# Mutating a minibinder against a DUF2284 domain-containing protein

The target is a DUF2284 domain-containing protein from Eubacteriales.

Target sequence: MDRQDLVQLALDAGATKAVIIPTDKIVMSASFRKICEDNGCGMYQKCWMCSPTIGDIDTLMDKVRSFKYGLWYQLIGDIEDSFDFEGMTEVGDEHVRLCQRINEAVKPQLGKEMLHLGKGGCGLCERCTILDNEPCRMPDKALSSLEMYGVDVYRTTEGTGLKYINGANTVTYFGIVLFND

Starting binder: NLVEEIEGMTPQEVKELIVKMAEERSQYDAEELIEVYDAMVEKYKDSDDKEAKEAIKLFLFFLFSR

Folding the sequences together gives this model.
Amino acid sequence: MDRQDLVQLALDAGATKAVIIPTDKIVMSASFRKICEDNGCGMYQKCWMCSPTIGDIDTLMDKVRSFKYGLWYQLIGDIEDSFDFEGMTEVGDEHVRLCQRINEAVKPQLGKEMLHLGKGGCGLCERCTILDNEPCRMPDKALSSLEMYGVDVYRTTEGTGLKYINGANTVTYFGIVLFND
Amino acid sequence: NLVEEIEGMTPQEVKELIVKMAEERSQYDAEELIEVYDAMVEKYKDSDDKEAKEAIKLFLFFLFSR
């Protein structure tokens, strides 16, 4: 399969931009995992995919490095201004739906030899079953985040030709599908 | 020193600083951003102020992960 076919699948699913990067361009720091563990976004241990159960940070960073390539994609949405948290949330919800469309689009090509990471909490359920100590309802769809895996989104983006900030009164959310060949 | 500057700011002033930092994002490495983040968390750890909580969200949104 041509790697550029994956780019087109992401664009057809609704990504604003997408590129293939080699995994050695992914910049990582365990410090990003620490921000999640300090519950900076409010979702730590309120989501199975944002909890200690997904693994220790060194194991997760090694998992990222075990792949050869990443489909690095972004969603750009308009917001009223830099303080439009409602607008940011709405674009974030669309990003969750985009991640799911990309996941379904790439699975026929990549099978189980992939790792798909989104942004923030998993976002699939209104209330995660972790709060009742019950198994995840959707283990085949649930995605962890770039932050939980220690990915520095800003520094990684610098090497890709994509922009981290895409203009005044916009928000940009990223995702990655890691794969081999 | 951004950590010292934050100590004297209102939550709204901190939010405005964060927007400016995002415009100049290339000037900061991860360690510097984490220092500022830790200072904000320490300053606001016992606060129920909505504006303070929004400053934390804004920092994460613009400076660590978007």
């Amino acid at each position: 399969m041509d790697r550029q076919d994956l780019v087109q699948l992401a664009l057809d699913a609704g990504a604003t931009k997408a590129v293939i990067i080699p995994t050695d361009k992914i910049v990582m720091s365990a410090s990003f995992r620490k921000i999640c563990e300090d519950n900076g976004c409010g979702m730590y241990q309120k989501c199975w995919m944002c909890s200690p159960t997904i693994g220790d940070i060194d194991t997760l960073m090694d998992k990222v490095r075990s792949f050869k390539y990443g489909l690095w994609y972004q969603l750009i949405g308009d917001i009223e201004d830099s303080f439009d948290f409602e607008g940011m949330t709405e674009v974030g919800d669309e990003h969750v739906r985009l991640c799911q469309r990309i996941n379904e689009a790439v699975k026929p090509q990549l099978g189980k030899e992939m790792l798909h990471l989104g942004k923030g909490g998993c976002g699939l359920c209104e209330r995660c079953t972790i709060l009742d100590n019950e198994p995840c309802r959707m283990p085949d769809k649930a995605l962890s985040s770039l932050e939980m895996y220690g990915v520095d989104v800003y520094r990684t983006t610098e090497g890709t030709g994509l922009k981290y900030i895409n203009g005044a009164n916009t928000v940009t959310y990223f995702g990655i599908v890691l794969f081999n060949d | 020193n951004l950590v010292e500057e934050i100590e004297g700011m209102t939550p709204q002033e901190v939010k405005e600083l964060i927007v400016k930092m995002a415009e100049e994002r290339s000037q900061y490495d991860a360690e510097e951003l984490i220092e500022v983040y830790d200072a904000m968390v320490e300053k606001y750890k016992d606060s129920d102020d909505k504006e303070a909580k929004e400053a934390i969200k804004l920092f994460l949104f613009f400076l660590f992960s978007r």

All structures and binding effects here are computed rather than measured, so they may be mistaken.

## Helix 4 and neighboring positions

The first candidate, Glu54→Asp + Leu60→Tyr, leaves predicted binding about the same. Both mutations lie in the binder's helix 4. Asp54 still rests against target Phe85. Where Leu60 met only target Gly40, the longer tyrosine also reaches Ile35 and Cys41 and hydrogen-bonds to Glu147. These additions bring the pair no net gain, so the starting design remains the current lead.

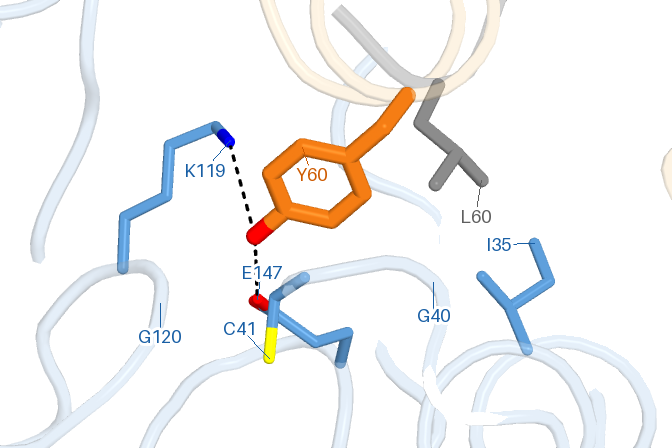
Leu60→Tyr near target Ile35, Gly40, Cys41 and Glu147, with the old side chain gray, the new one orange and target residues blue. The close-ups each come from a single predicted structure, whose polar contacts are dashed; the text goes by what most predictions agree on, which may be fewer bonds.

Tyr28→Trp + Glu54→Ile is predicted to weaken binding. In the current lead, loop residue Tyr28 makes a backbone hydrogen bond to target Arg155, and Glu54 touches target Phe85. Isoleucine might seem a natural partner for that ring, but the candidate cannot be placed reliably, leaving the cause unclear.

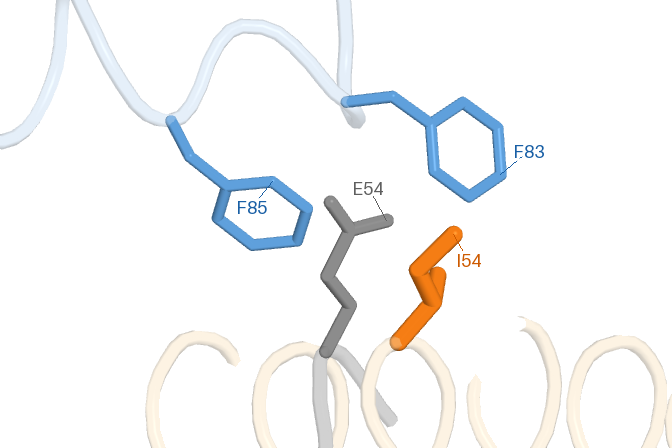
Glu54→Ile beside target Phe83 and Phe85.

Ile34→Met + Phe62→Met is expected to reduce affinity. Ile34, in helix 3, sits against target Ser31 and Ile35, while Phe62, in helix 4, meets target Ser82 and Met88. Flexible methionines may fill these spaces less snugly, although the new binding geometry is too uncertain to tell.

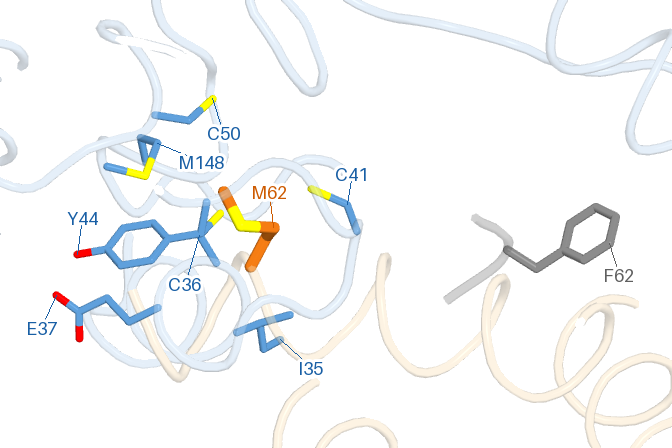
Phe62→Met, with the variant laid onto the earlier design's pose, near target Ile35, Cys36, Cys41 and Tyr44.

## Position 58 and the target's Phe83 and Phe85

With Tyr28→His + Leu58→Val, the modelled interaction gets much weaker. Leu58 extends from helix 4 to target Phe83 and Phe85. Valine is shorter and less comfortable in a helix, but the residue bonded to target Arg155 changes too. Without a dependable model of the complex, neither mutation can be singled out.

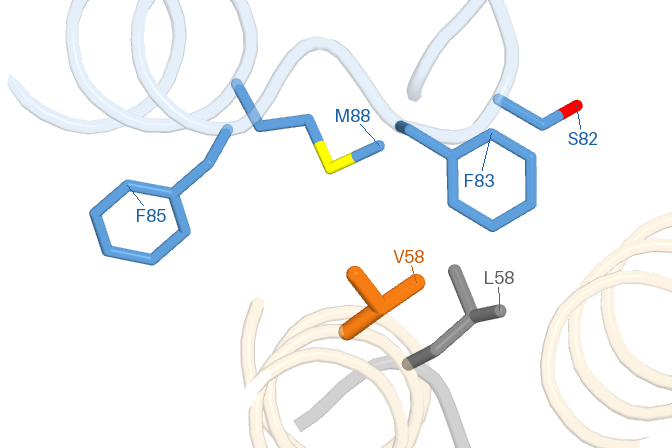
Leu58→Val among target Ser82, Phe83, Phe85 and Met88.

Arg25→Ile + Leu58→Glu scores far below the current lead. Arg25, in helix 2, lies against target Tyr154 and close to the similarly charged Arg155. Isoleucine removes that charge, while glutamate introduces one where Leu58 faced aromatic rings. Burying a carboxylate is usually costly, though no trustworthy placement emerges to confirm that here.

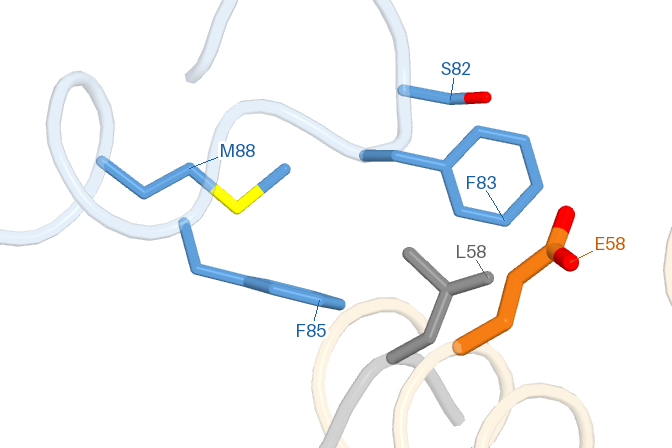
Leu58→Glu facing target Ser82, Phe83, Phe85 and Met88.

Leu58→Gly + Arg66→Asn makes no appreciable difference to predicted affinity and is not kept. Gly58 only grazes target Phe83 and Phe85. At the binder's C-terminus, Asn66 stays against target Tyr164 and makes a backbone hydrogen bond to it, replacing Arg66's backbone bond with target Phe174. Either Leu58 is dispensable in this setting or the terminal mutation offsets its loss.

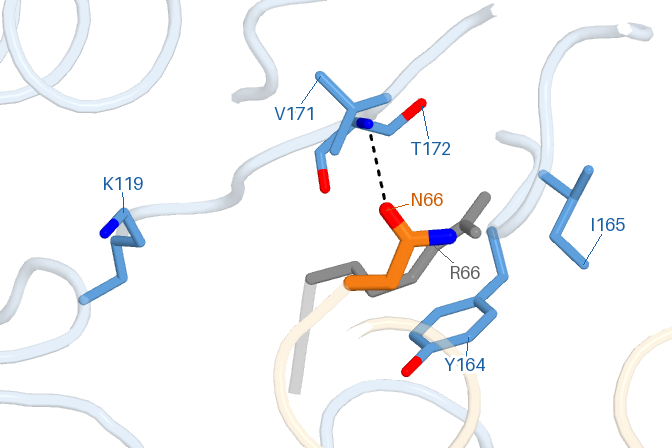
Arg66→Asn near target Lys119, Tyr164, Ile165 and Val171.

## The C-terminal end and helix 2

Phe61→Arg + Arg66→Asn is predicted to strengthen binding greatly and becomes the current lead. In helix 4, Arg61 keeps the phenylalanine's contacts with target Met88 and Tyr173 and adds a hydrogen bond to Tyr173, despite the positive charge of target Lys119 nearby. Arginine suits such a spot because it combines a greasy stem with a polar tip. Asn66 moves to target Glu147 and hydrogen-bonds to the backbone of target Gly120.

Elsewhere, binder Arg25 gains target Tyr164, Ile34 gains target Phe32, and Val41 gains target Gly40. The backbone bonds to target Tyr154 and Arg155 disappear. Since Asn66 also featured in the previous, neutral candidate, Arg61 is the likelier driver, but it is never tested alone.

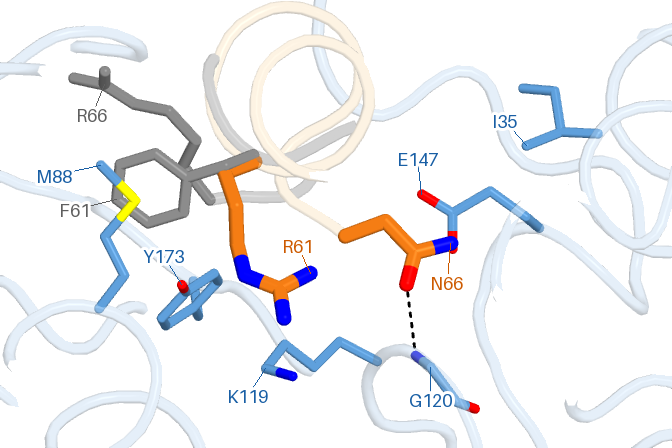
Phe61→Arg + Arg66→Asn, with the old binder laid onto the new pose, near target Met88, Lys119, Gly120, Glu147 and Tyr173.

Arg25→Phe + Asp29→Glu is expected to reduce affinity sharply. Phe25 retains target Tyr154 but not Tyr164, and loop residue 29 only brushes target Arg155 as either acid. The backbone bonds to target Tyr154 and Arg155 return, while binder Val19 loses target Ser82 and Phe83. This suggests an unhelpful shift of helix 2.

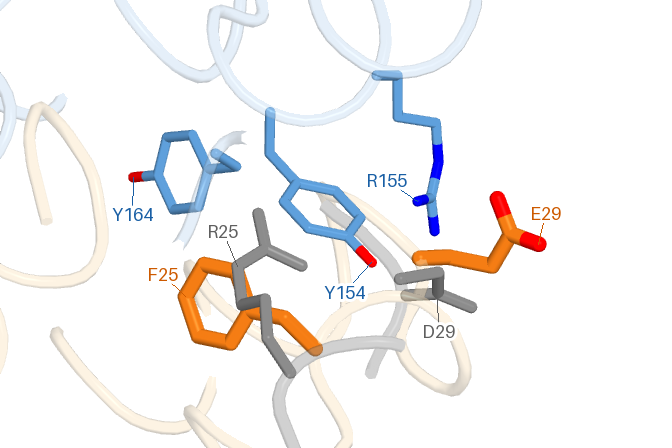
Arg25→Phe + Asp29→Glu beside target Tyr154, Arg155 and Tyr164.

The modelled interaction also gets much weaker with Val19→Thr + Asn66→Phe. The more polar Thr19 makes no lasting contact, whereas valine met target Ser82 and Phe83. Phe66 reaches target Phe32, Ile35 and Glu147 but gives up the hydrogen bond to Gly120. The added hydrophobic contact apparently cannot cover the losses.

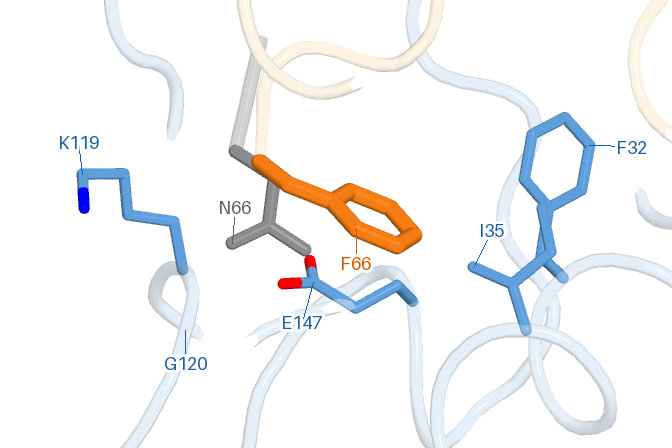
Asn66→Phe near target Phe32, Ile35, Gly120 and Glu147.

## Contacts around target Ile35, Gly40 and Met88

Leu58→Val + Leu60→Met is predicted to weaken binding substantially. In the current lead, Leu58 spans target Phe83, Phe85 and Met88, but valine reaches only Phe83. Met60 trades target Cys41 for Ile35 and Gly40, and binder Val19 again loses its partners. Looser packing around the target's phenylalanines is one plausible cause.

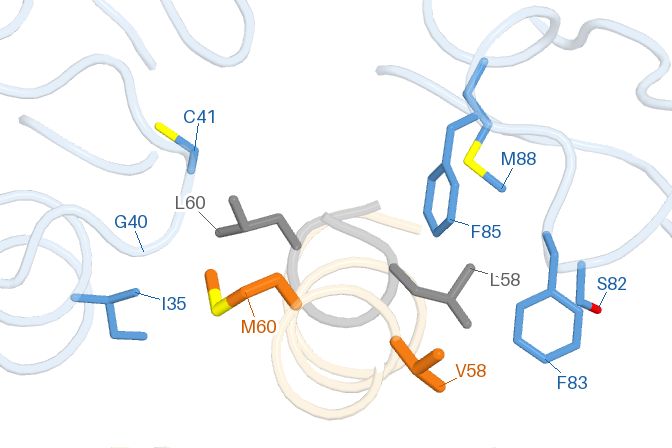
Leu58→Val + Leu60→Met with target Ile35, Gly40, Cys41, Phe83, Phe85 and Met88.

Ile34→Lys + Phe62→Tyr scores below the current lead. Binder Lys34 forms a salt bridge with target Asp38 and keeps target Ile35, but leaves Ser31 and Phe32. Phe62 nestled among target Ile79, Ser82, Met88 and Val171. Tyrosine retains only Met88 from that group and adds a backbone hydrogen bond to target Tyr164. Its hydroxyl may fit poorly in this largely nonpolar pocket.

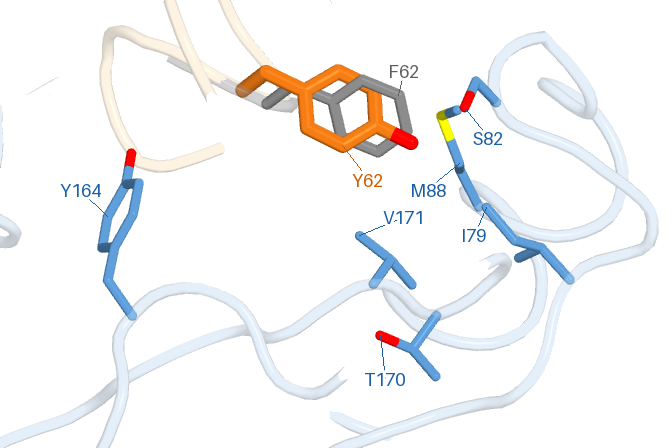
Phe62→Tyr among target Ile79, Ser82, Met88, Tyr164 and Val171.

For Asp29→Tyr + Asn66→Tyr, expected affinity falls steeply. Tyr29 makes fuller contact with target Arg155 than aspartate did. Tyr66 lies against target Cys41 and Glu147 without asparagine's bond to Gly120, and binder Val41 and Ile56 both leave target Gly40. A bulky terminal ring may crowd this region, though Tyr29 could also be responsible.

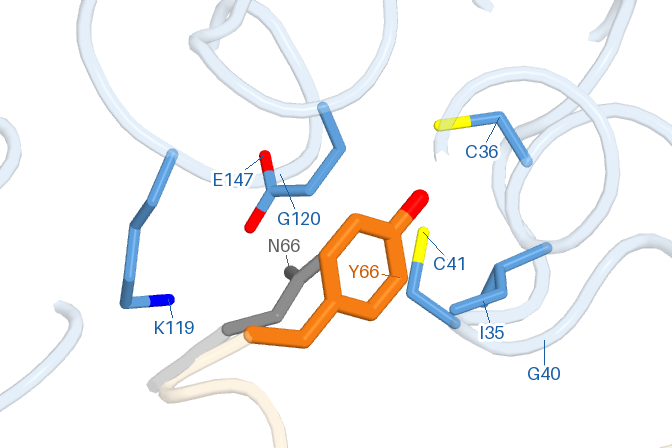
Asn66→Tyr near target Cys41, Gly120 and Glu147.

Lys15→Met + Ile56→Val is predicted to make binding far weaker. Met15, in helix 2, keeps target Phe83 and adds Phe85, while Val56, in helix 4, still touches target Gly40. Some neighboring contacts vanish, including binder Lys57 with target Phe85, but the contacts do not readily explain so large a drop.

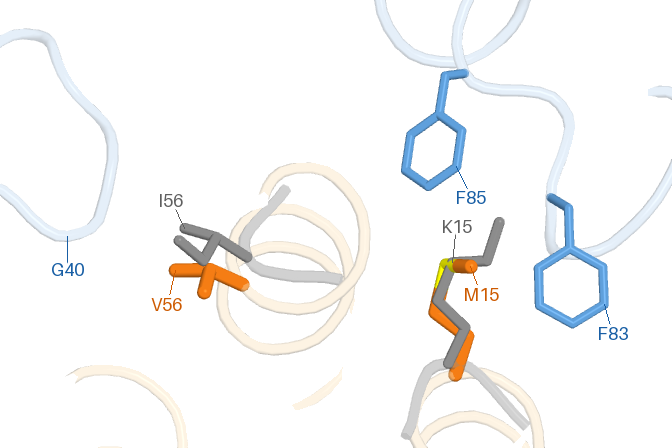
Lys15→Met + Ile56→Val beside target Gly40, Phe83 and Phe85.

## The target's aromatic residues and Glu147

Arg25→Ile + Arg61→Trp scores far below the current lead and gives no reliable binding arrangement. It replaces the arginine lying against target Tyr154 and Tyr164, along with the one bonded to target Tyr173. Neither substitute has arginine's combination of reach, flexibility and charge, which may matter at either site.

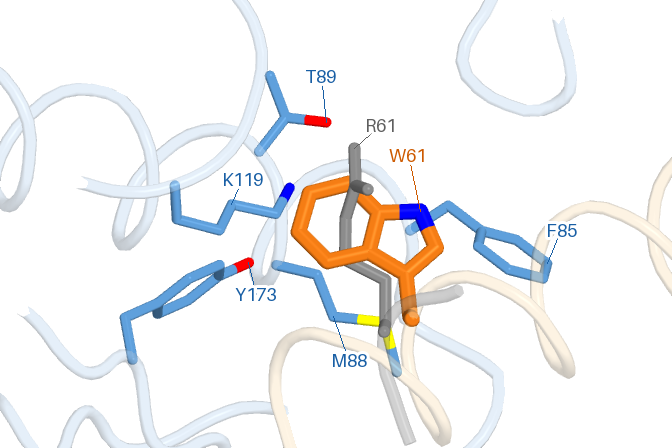
Arg61→Trp near target Phe85, Met88, Lys119 and Tyr173.

Tyr37→Ala + Leu58→Ser brings a large loss in predicted affinity. Tyr37, in helix 3, covers target Ile35, and Leu58 covers target Phe83, Phe85 and Met88. Shrinking both removes nonpolar surface from separate patches, which may explain why the candidate finds no well-defined position.

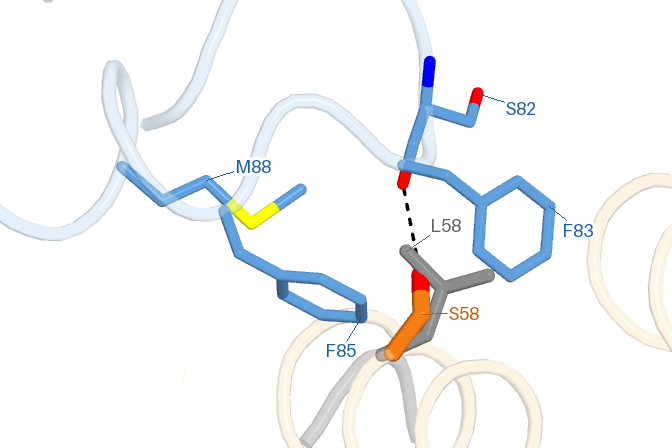
Leu58→Ser facing target Ser82, Phe83, Phe85 and Met88.

With Arg25→Ile + Leu58→Val, the modelled interaction is again much weaker, and the binder's placement is uncertain. Shorter, β-branched residues replace the side chains reaching target Tyr154 and Tyr164 and the patch around target Phe83. Each mutation has appeared in other unfavorable pairs, so both are suspect.

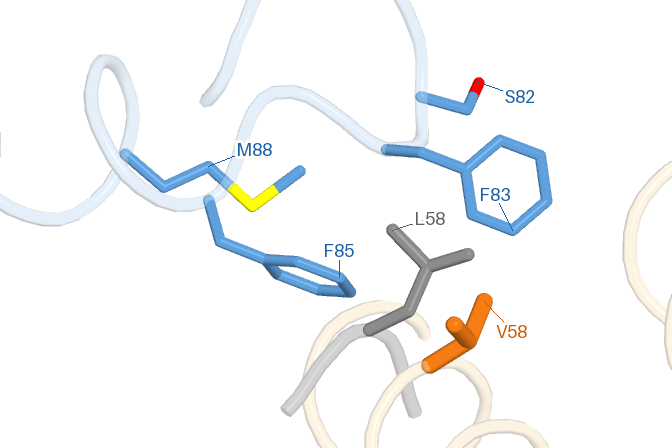
Leu58→Val next to target Ser82, Phe83, Phe85 and Met88.

Ala30→Leu + Asn66→Arg is expected to enhance affinity and is carried forward. Leu30, in helix 3, offers target Phe32 a larger hydrophobic partner than alanine did. Arg66 gives up the bond to target Gly120 but lies against target Cys36 and Glu147, whose negative charge may suit it. Binder Phe62 gains a backbone hydrogen bond to target Tyr164, and Ser65 reaches target Val153, while Ile34 leaves target Ser31 and Phe32. The two mutations' contributions cannot be separated.

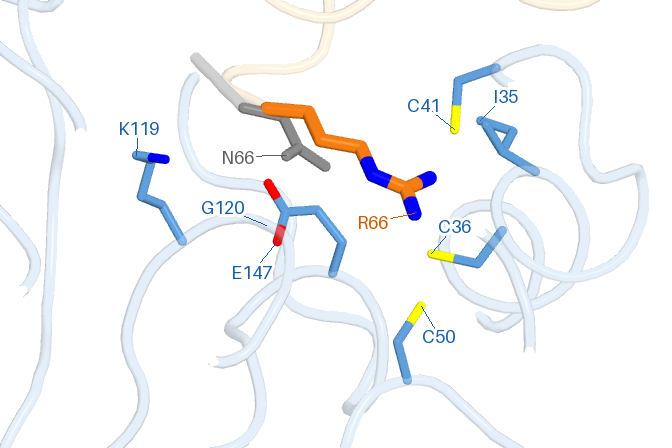
Asn66→Arg near target Ile35, Cys36, Cys41 and Glu147.

## The complete interface

This last candidate is the best overall, with a confidently modelled interface and much stronger predicted binding than the start. Because position 66 has returned to arginine, the net change is just Ala30→Leu + Phe61→Arg.

Final binder: NLVEEIEGMTPQEVKELIVKMAEERSQYDLEELIEVYDAMVEKYKDSDDKEAKEAIKLFLRFLFSR

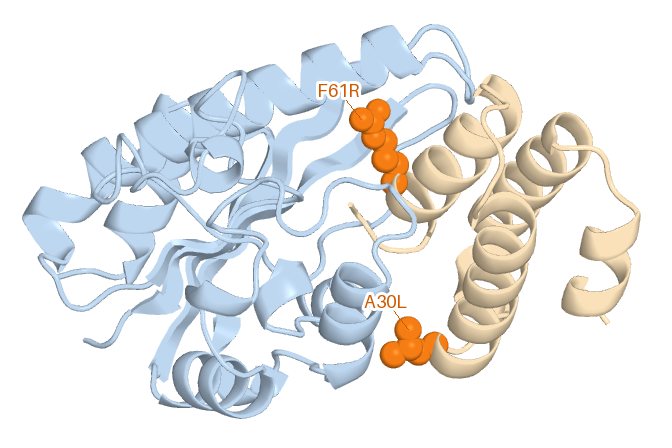
The final complex, with the target pale blue, the binder pale orange and side chains that differ from the start as orange spheres.

The predictions favor nonpolar cover for two target regions. Around target Ser82, Phe83, Phe85 and Met88, that means binder Val19, Leu58 and Phe62, flanked by Lys15 and Glu54. Around target Phe32, Ile35, Gly40 and Cys41, it means binder Leu30, Tyr37, Ile56, Leu60 and Phe64.

Beside these patches, the predictions favor long, polar-tipped side chains: Arg25 against target Tyr154, Arg61 against target Met88, and Arg66 by target Glu147, where asparagine also serves. Binder Ser65 and the Phe62 backbone hydrogen-bond to target Tyr164. Arg61's bond to target Tyr173 is absent from the final model, so it may not be essential.

Since every mutation comes in a pair, the cautions are tentative. The predictions disfavor isoleucine or phenylalanine at binder position 25, threonine at 19, tryptophan at 61, methionine or tyrosine at 62, and aromatic rings at 66. Valine, serine and glutamate at 58 also appear only in unfavorable candidates, although glycine is tolerated once. A new salt bridge or hydrogen bond is no guarantee of better predicted binding, especially when existing packing is lost along the way.